User: The target is a bacterial acylphosphatase.

Target sequence: MQRCFVRVSGKVQGVWYRASAKARAQELGLTGYVKNLEDGQVALVLQGAEPAVAQMLDWCAQGPEQAKVDRVFVDDDWGDEIFLDFSVED

Starting nanobody: QVQLVESGGGLVQPGGSLRLSCAASGFMFSIHPMNWVRQPPGKGLEWVSGISGNGLTTVYADSVEGRFTIIRDNDKKMVYLQMTSLKTEDTAVYYCAKDKYYTPPPPGGFFDHEGQGTQVTVSS

Predicted structure:
Amino acid sequence: MQRCFVRVSGKVQGVWYRASAKARAQELGLTGYVKNLEDGQVALVLQGAEPAVAQMLDWCAQGPEQAKVDRVFVDDDWGDEIFLDFSVED
Amino acid sequence: QVQLVESGGGLVQPGGSLRLSCAASGFMFSIHPMNWVRQPPGKGLEWVSGISGNGLTTVYADSVEGRFTIIRDNDKKMVYLQMTSLKTEDTAVYYCAKDKYYTPPPPGGFFDHEGQGTQVTVSS
């Protein structure tokens, strides 16, 4: 069971990134959340099996069709909170 | 805690070959790009090569392209640098470095952890 914090930069807000991320995370059986940050980035917490986390990170690097992802930052020494679902946060 | 341990350095003649190894622990190895950087005598750090987490994308500094090959083994949590056609200007302490970004490594990378280094000396 892996947990990480993810920060995505680029043209990633206003392009359906959060909704698409939730759909993909649910497909992969991941829990956590996705939210927009005030600086224009998108943040995610991903919790689940390492192969599913890796597949989700591949998706995060591409994003939905209208997104232009510049960088994906990952901190895998993230907290101890347990997530039971995957939510879009404000 | 992140640990990176380099090995395989040594003294080699120009034109020779050497393979460096880096053992990694304490992080999700398969999702982070990994890099080799080097510090020649009396100089600052110089980026050498990078490899994506899944191993499918590799990048090289111009000075080593065609001579060096970066390889990773995610099952063993190892990174390697296969060096061939070594030149005296390749003399340096070589460091294995963890990138904190997931996307394929750009030249130069952004490292948050490095090992202790392994000395490579190319001299006749």

Advisor: Every structure and effect on binding here comes from a prediction model, so each is a plausible estimate and none is a measurement.

User: What happens with Ser30Asn and Tyr101Glu in the binder?

Advisor: The starting design, our baseline, has no reliable placement on the target, so its residues have no assignable contacts. Computed binding stays about level, and neither swap is kept. The variant does settle into position, with Asn30 hydrogen-bonding to target Gln2 while Glu101 lies against target Phe73 and forms a salt bridge with Arg71. These contacts do not explain the lack of gain.

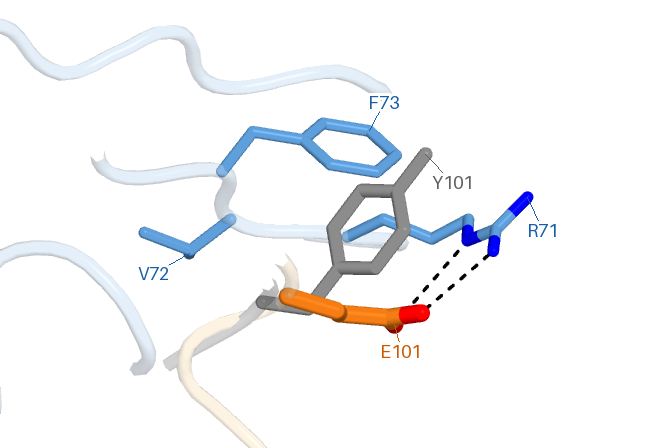
Tyr101Glu beside target Arg71, Val72 and Phe73, with the old side chain gray, the new one orange and target residues blue. Each close-up shows one of several predicted models, with close polar atoms joined by dashes; the text follows the consensus of the predictions, so the two can differ.

User: What about Phe27Thr?

Advisor: Phe27 has no established partner. The variant is a poorer predicted binder. Its placement is also uncertain, so the cost of trading an aromatic ring for a small polar group cannot be traced to a contact.

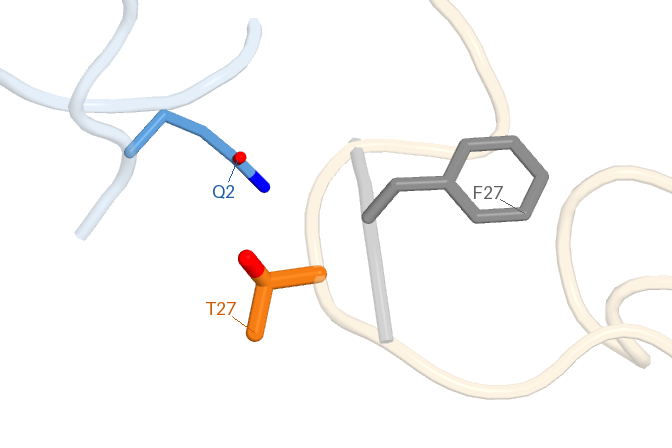
Phe27Thr near target Gln2, with the old binder laid onto the new pose.

User: And Asn54Lys with Tyr102Met?

Advisor: What Asn54 and Tyr102 touch is unresolved, and computed binding goes down when they are replaced. No dependable pose emerges, leaving either the added positive charge or the lost ring and hydroxyl as a possible cause.

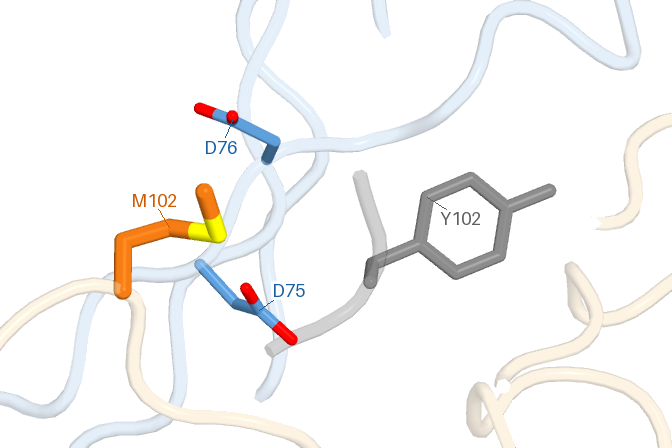
Tyr102Met near target Asp75 and Asp76, with the old binder superimposed on the new pose.

User: How does Ile31Thr fare?

Advisor: The partners of Ile31 are likewise unknown. This swap is predicted to weaken binding. Threonine is smaller and more polar, so the position may prefer hydrophobic bulk, though there is no trustworthy pose to confirm it.

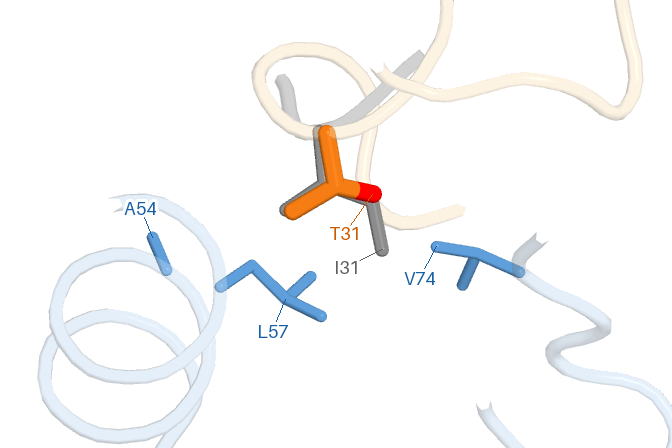
Ile31Thr with target Ala54, Leu57 and Val74.

User: What does Thr103Ile do?

Advisor: Thr103 has no defined contacts, and predicted binding is essentially unchanged. Exchanging its hydroxyl for more hydrocarbon leaves the docking unsettled, and the baseline stays as it is.

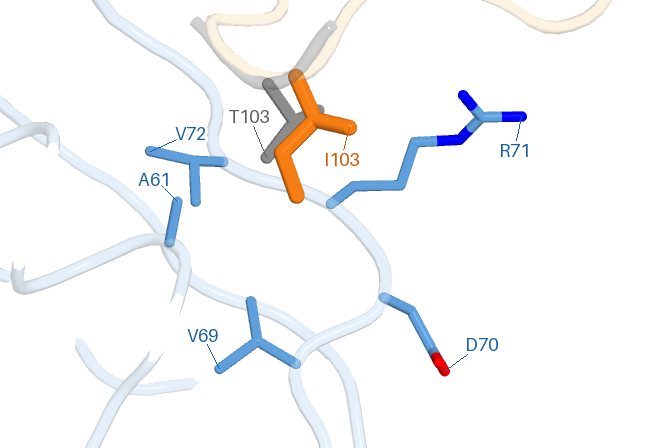
Thr103Ile among target Ala61, Val69, Asp70, Arg71 and Val72.

User: Suppose Ile31Ala comes with Thr103Val?

Advisor: Neither original residue can be placed against the target. The pair is inferior by the score, again without a clear pose. Shrinking residue 31 may be the problem, as with threonine, but this variant does not separate the swaps.

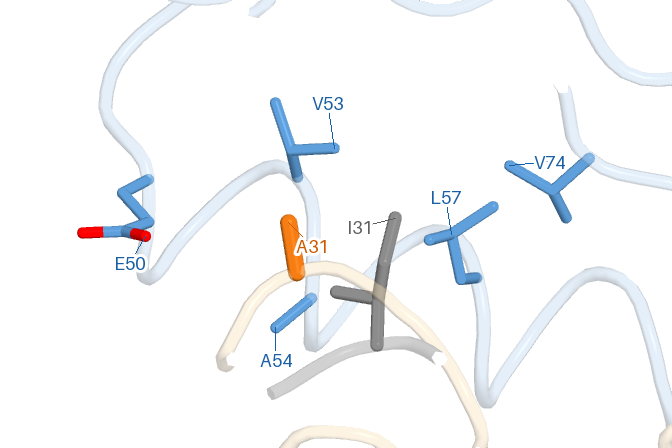
Ile31Ala with target Glu50, Val53, Ala54, Leu57 and Val74.

User: What about Tyr102Glu alone?

Advisor: Tyr102 has no firm contacts to compare. Computed binding falls, and the complex remains ill defined. A charged carboxylate may be a poor substitute for the broad, largely nonpolar surface of the ring.

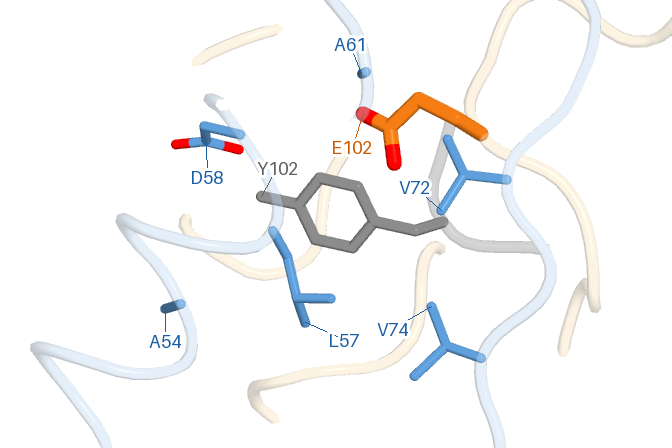
Tyr102Glu with target Ala54, Leu57, Asp58, Ala61, Val72 and Val74.

User: And Phe27Asn plus Phe110Tyr?

Advisor: Neither phenylalanine has a known target partner. Together the swaps give a poorer predicted binder with no settled position. This echoes the earlier polar replacement of Phe27, although the new hydroxyl at 110 could also matter.

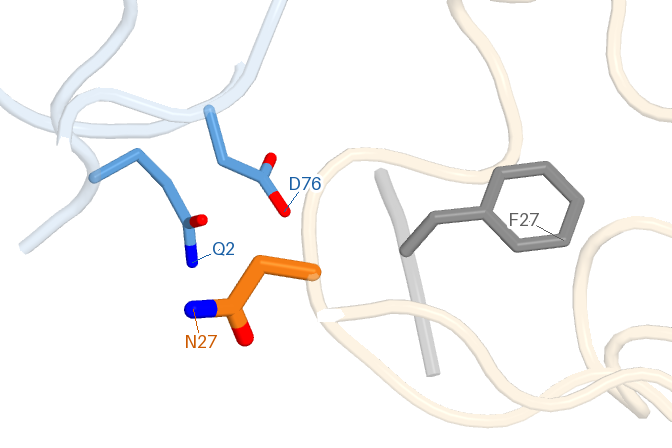
Phe27Asn near target Gln2 and Asp76.

User: How do Phe27His and Ser30Arg compare?

Advisor: Contacts for Phe27 and Ser30 are undetermined. By the score, this variant is inferior to the baseline. It too makes position 27 more polar, while adding a long cation at 30, but its uncertain placement offers no structural explanation.

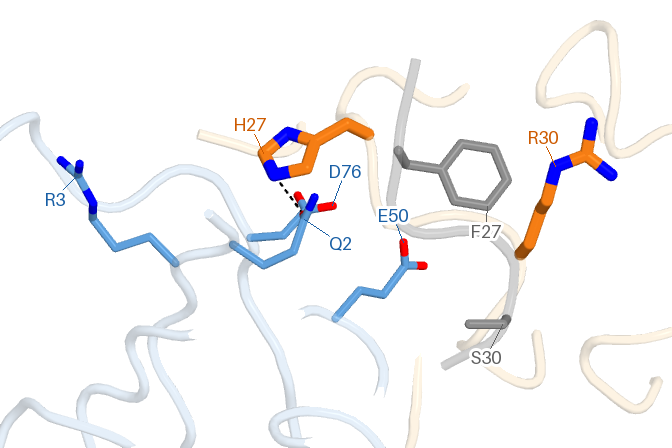
Ser30Arg and Phe27His with target Gln2, Arg3, Glu50 and Asp76.

User: What comes of Met28Arg with Ile31Met?

Advisor: Met28 and Ile31 lack assignable partners, and replacing them is predicted to weaken binding. The pose stays doubtful. Either the charge at 28 or the more flexible, unbranched chain at 31 could be responsible.

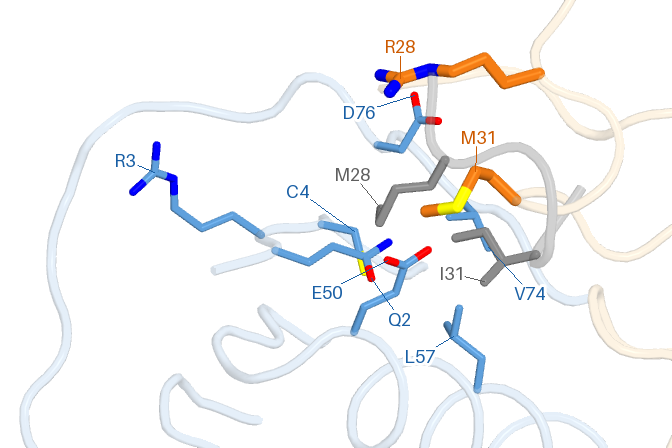
Ile31Met and Met28Arg with target Gln2, Arg3, Cys4, Glu50, Leu57, Val74 and Asp76.

User: What about Tyr101Asp and Tyr102Leu?

Advisor: Neither tyrosine has a defined place on the target. Computed binding holds about steady, so the starting design remains the baseline. In the variant, Asp101 forms a salt bridge with target Arg71 and touches Phe73. Leu102 rests against target Leu57, Val72 and Val74, with a backbone hydrogen bond to Val72. Once more, a variant that pairs an acid with Arg71 gains a pose without moving ahead.

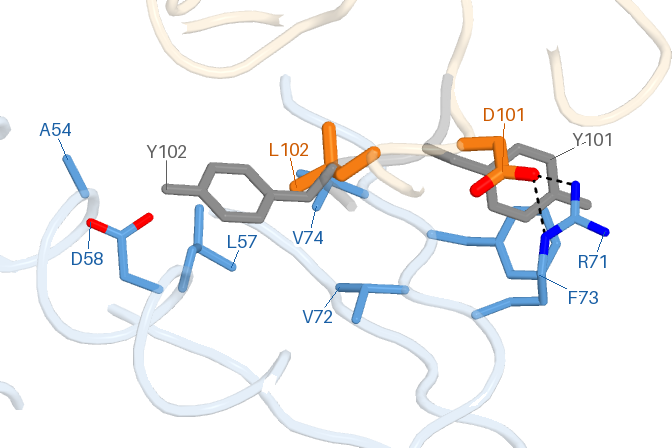
Tyr102Leu and Tyr101Asp with target Leu57, Arg71, Val72, Phe73 and Val74.

User: And Tyr101Leu by itself?

Advisor: Tyr101 has no reliable contacts in the baseline. The variant is a better predicted binder and becomes the new baseline. It adopts a defined pose, with Leu101 against target Arg71 and Phe73. Leucine probably fits the ring of Phe73 and the hydrocarbon stem of Arg71 more easily than the larger, rigid tyrosine does.

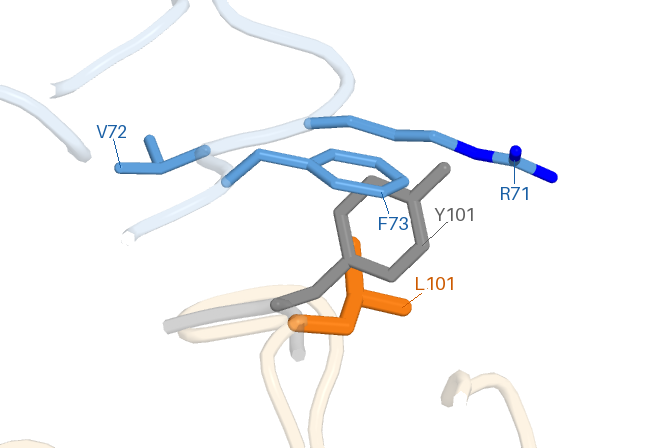
Tyr101Leu beside target Arg71, Val72 and Phe73.

User: From that baseline, what does Met28Arg do?

Advisor: Met28 nestles against target Gln2, Arg3, Cys4 and Glu50. Computed binding drops sharply, and the defined pose is lost. Although Glu50 might seem to invite a positive charge, arginine may be too long for this spot or be repelled by target Arg3.

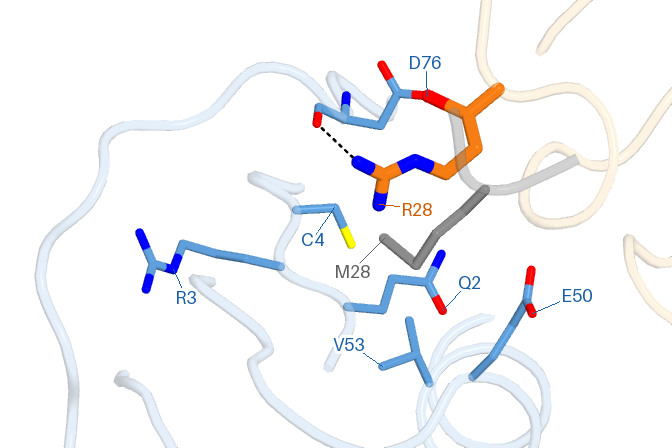
Met28Arg with target Gln2, Arg3, Cys4, Glu50, Val53 and Asp76.

User: How about Ser30His with Leu101Phe?

Advisor: Ser30 hydrogen-bonds to target Glu50 through both side chain and backbone, while Leu101 contacts target Arg71 and Phe73. The variant is far inferior by the score and can no longer be placed reliably. Histidine may disrupt the bonds to Glu50, and phenylalanine may bring back the awkward fit of tyrosine. Their shares cannot be separated.

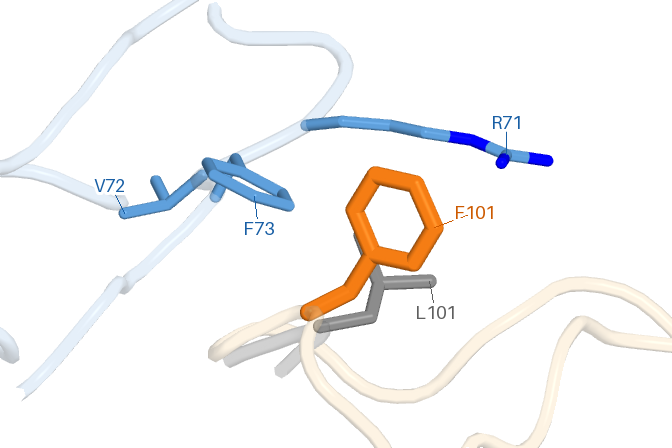
Leu101Phe beside target Arg71, Val72 and Phe73.

User: What happens with Pro33Ala and Thr103Val?

Advisor: Pro33 makes no lasting target contact, whereas Thr103 touches target Ala61 and shares a backbone hydrogen bond with Val72. Computed binding goes up greatly, and both swaps enter the baseline.

Neither new residue holds a steady contact, but the interface shifts elsewhere. Binder Asn54 gains a hydrogen bond to target Asp58, and binder Met28 leaves target Cys4 and Glu50 for Asp76. Binder Ser30 loses its backbone bond to Glu50. Removing the constraint of proline, the hydroxyl of threonine, or both may let the loops seat differently.

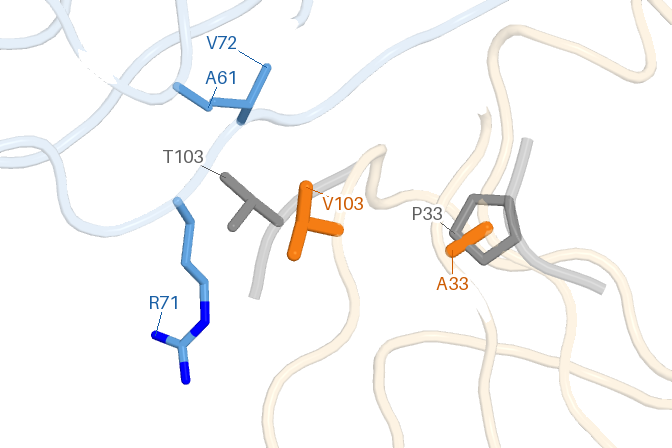
Thr103Val and Pro33Ala with target Ala61, Arg71 and Val72.

User: And Pro107Thr?

Advisor: Pro107 has no persistent contact with the target. The swap is predicted to strengthen binding and is carried forward. Thr107 has none either, so contacts do not explain the gain. A change in the shape or flexibility of the long binding loop is one possibility.

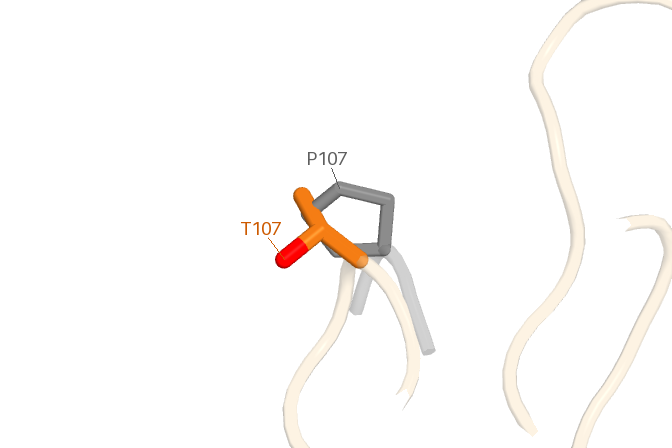
Pro107Thr, with no target residue close enough to be drawn.

User: What do Leu101Arg and Pro105Ser do?

Advisor: Leu101 leans on target Arg71 and Phe73, and Pro105 has no consistent partner in this baseline. The result is a poorer predicted binder. Arg101 touches target Arg71, Val72 and Phe73, but brings its positive charge close to that of Arg71. Repulsion is a likely cause, though Ser105, which makes no steady contact, could affect the loop.

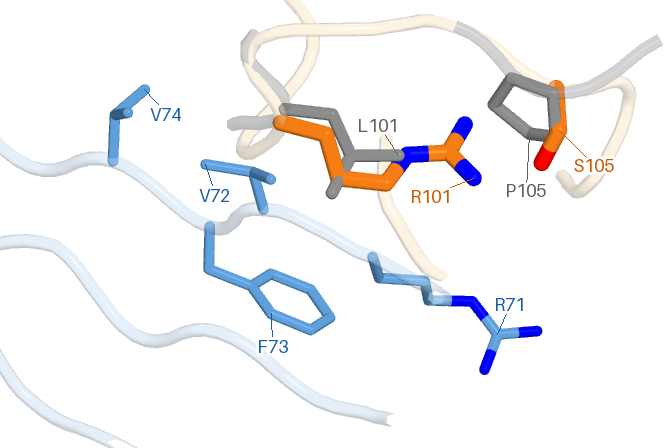
Leu101Arg and Pro105Ser with target Arg71, Val72, Phe73 and Val74.

User: How about Phe27Tyr and Ile31Leu?

Advisor: Phe27 only grazes target Asp76 and Trp78, while Ile31 sits against target Cys4, Leu57, Val74 and Asp76. The variant is about even by the score and is not kept. Tyr27 still brushes Asp76, and Leu31 meets target Val53, Ala54 and Leu57. Preserving a ring at 27 and similar hydrophobic bulk at 31 probably makes this a balanced exchange.

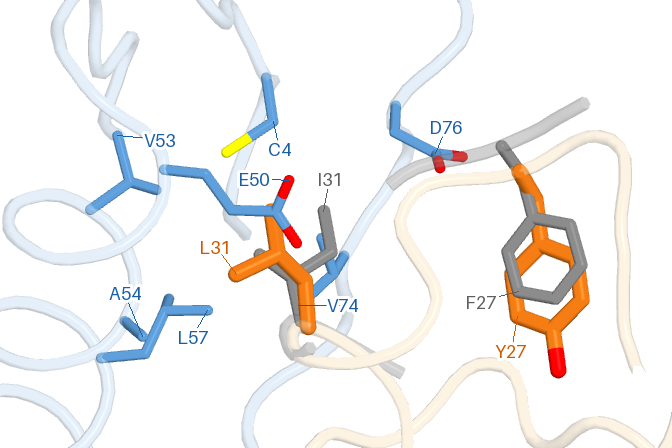
Ile31Leu and Phe27Tyr with target Cys4, Val53, Ala54, Leu57, Val74 and Asp76.

User: And Ile31Phe with Phe110Trp?

Advisor: Ile31 again touches target Cys4, Leu57, Val74 and Asp76, and Phe110 contacts target Arg71 and Phe73. This variant is superior by the score, so both swaps are kept. Phe31 spans target Gln2 and Cys4 on a strand and Glu50, Val53, Ala54 and Leu57 on a helix, while Trp110 makes no lasting contact. The ring at 31 plausibly fills the space between strand and helix, but neither swap is tested alone.

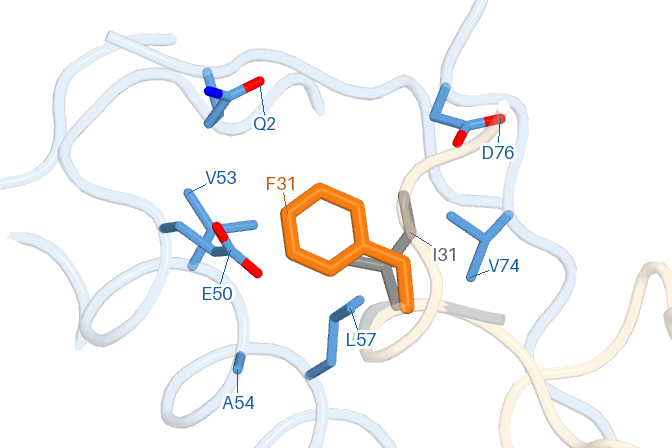
Ile31Phe with target Gln2, Glu50, Val53, Ala54, Leu57, Val74 and Asp76.

User: Which design comes out best overall?

Advisor: That latest baseline, which carries Ile31Phe, Pro33Ala, Tyr101Leu, Thr103Val, Pro107Thr and Phe110Trp. It is a far better predicted binder than the start, with a confidently modelled interface.

Final sequence: QVQLVESGGGLVQPGGSLRLSCAASGFMFSFHAMNWVRQPPGKGLEWVSGISGNGLTTVYADSVEGRFTIIRDNDKKMVYLQMTSLKTEDTAVYYCAKDKLYVPPPTGGWFDHEGQGTQVTVSS

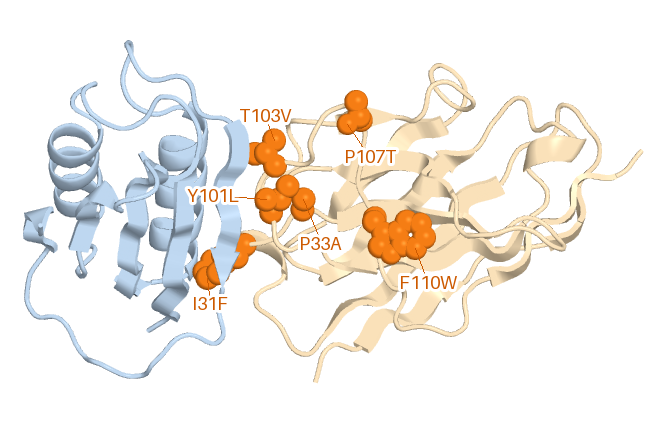
The whole final complex, with the target pale blue, the binder pale orange and side chains that differ from the start as orange spheres.

User: What does this target want from a binder?

Advisor: The predictions favor hydrophobic contact across the target's helix and neighboring strands. At binder position 31 they favor a large nonpolar side chain reaching target Cys4, Val53, Ala54 and Leu57. At 101 they favor leucine against target Arg71 and Phe73, which binder Pro105 and Lys100 respectively also touch. Uncharged, flexible Met28 suits the surface formed by target Gln2, Glu50 and Asp76, and binder Tyr102 covers target Leu57 and Val72.

Hydrogen bonds surround this core. The backbones of binder Lys100 and Tyr102 pair with those of target Val74 and Val72. Polar binder side chains meet the target's acids: Ser30 bonds to Glu50, His32 to Asp76, and both Asn54 and Tyr102 to Asp58. Away from direct contact, the predictions favor binder Thr107 and the combination of Ala33 with Val103.

They argue against arginine at 28, glutamate at 102 and small polar residues at 27 or 31. With less certainty, since paired swaps supply much of the evidence, they also discourage an aromatic ring or a positive charge at 101 and bulky replacements for Ser30.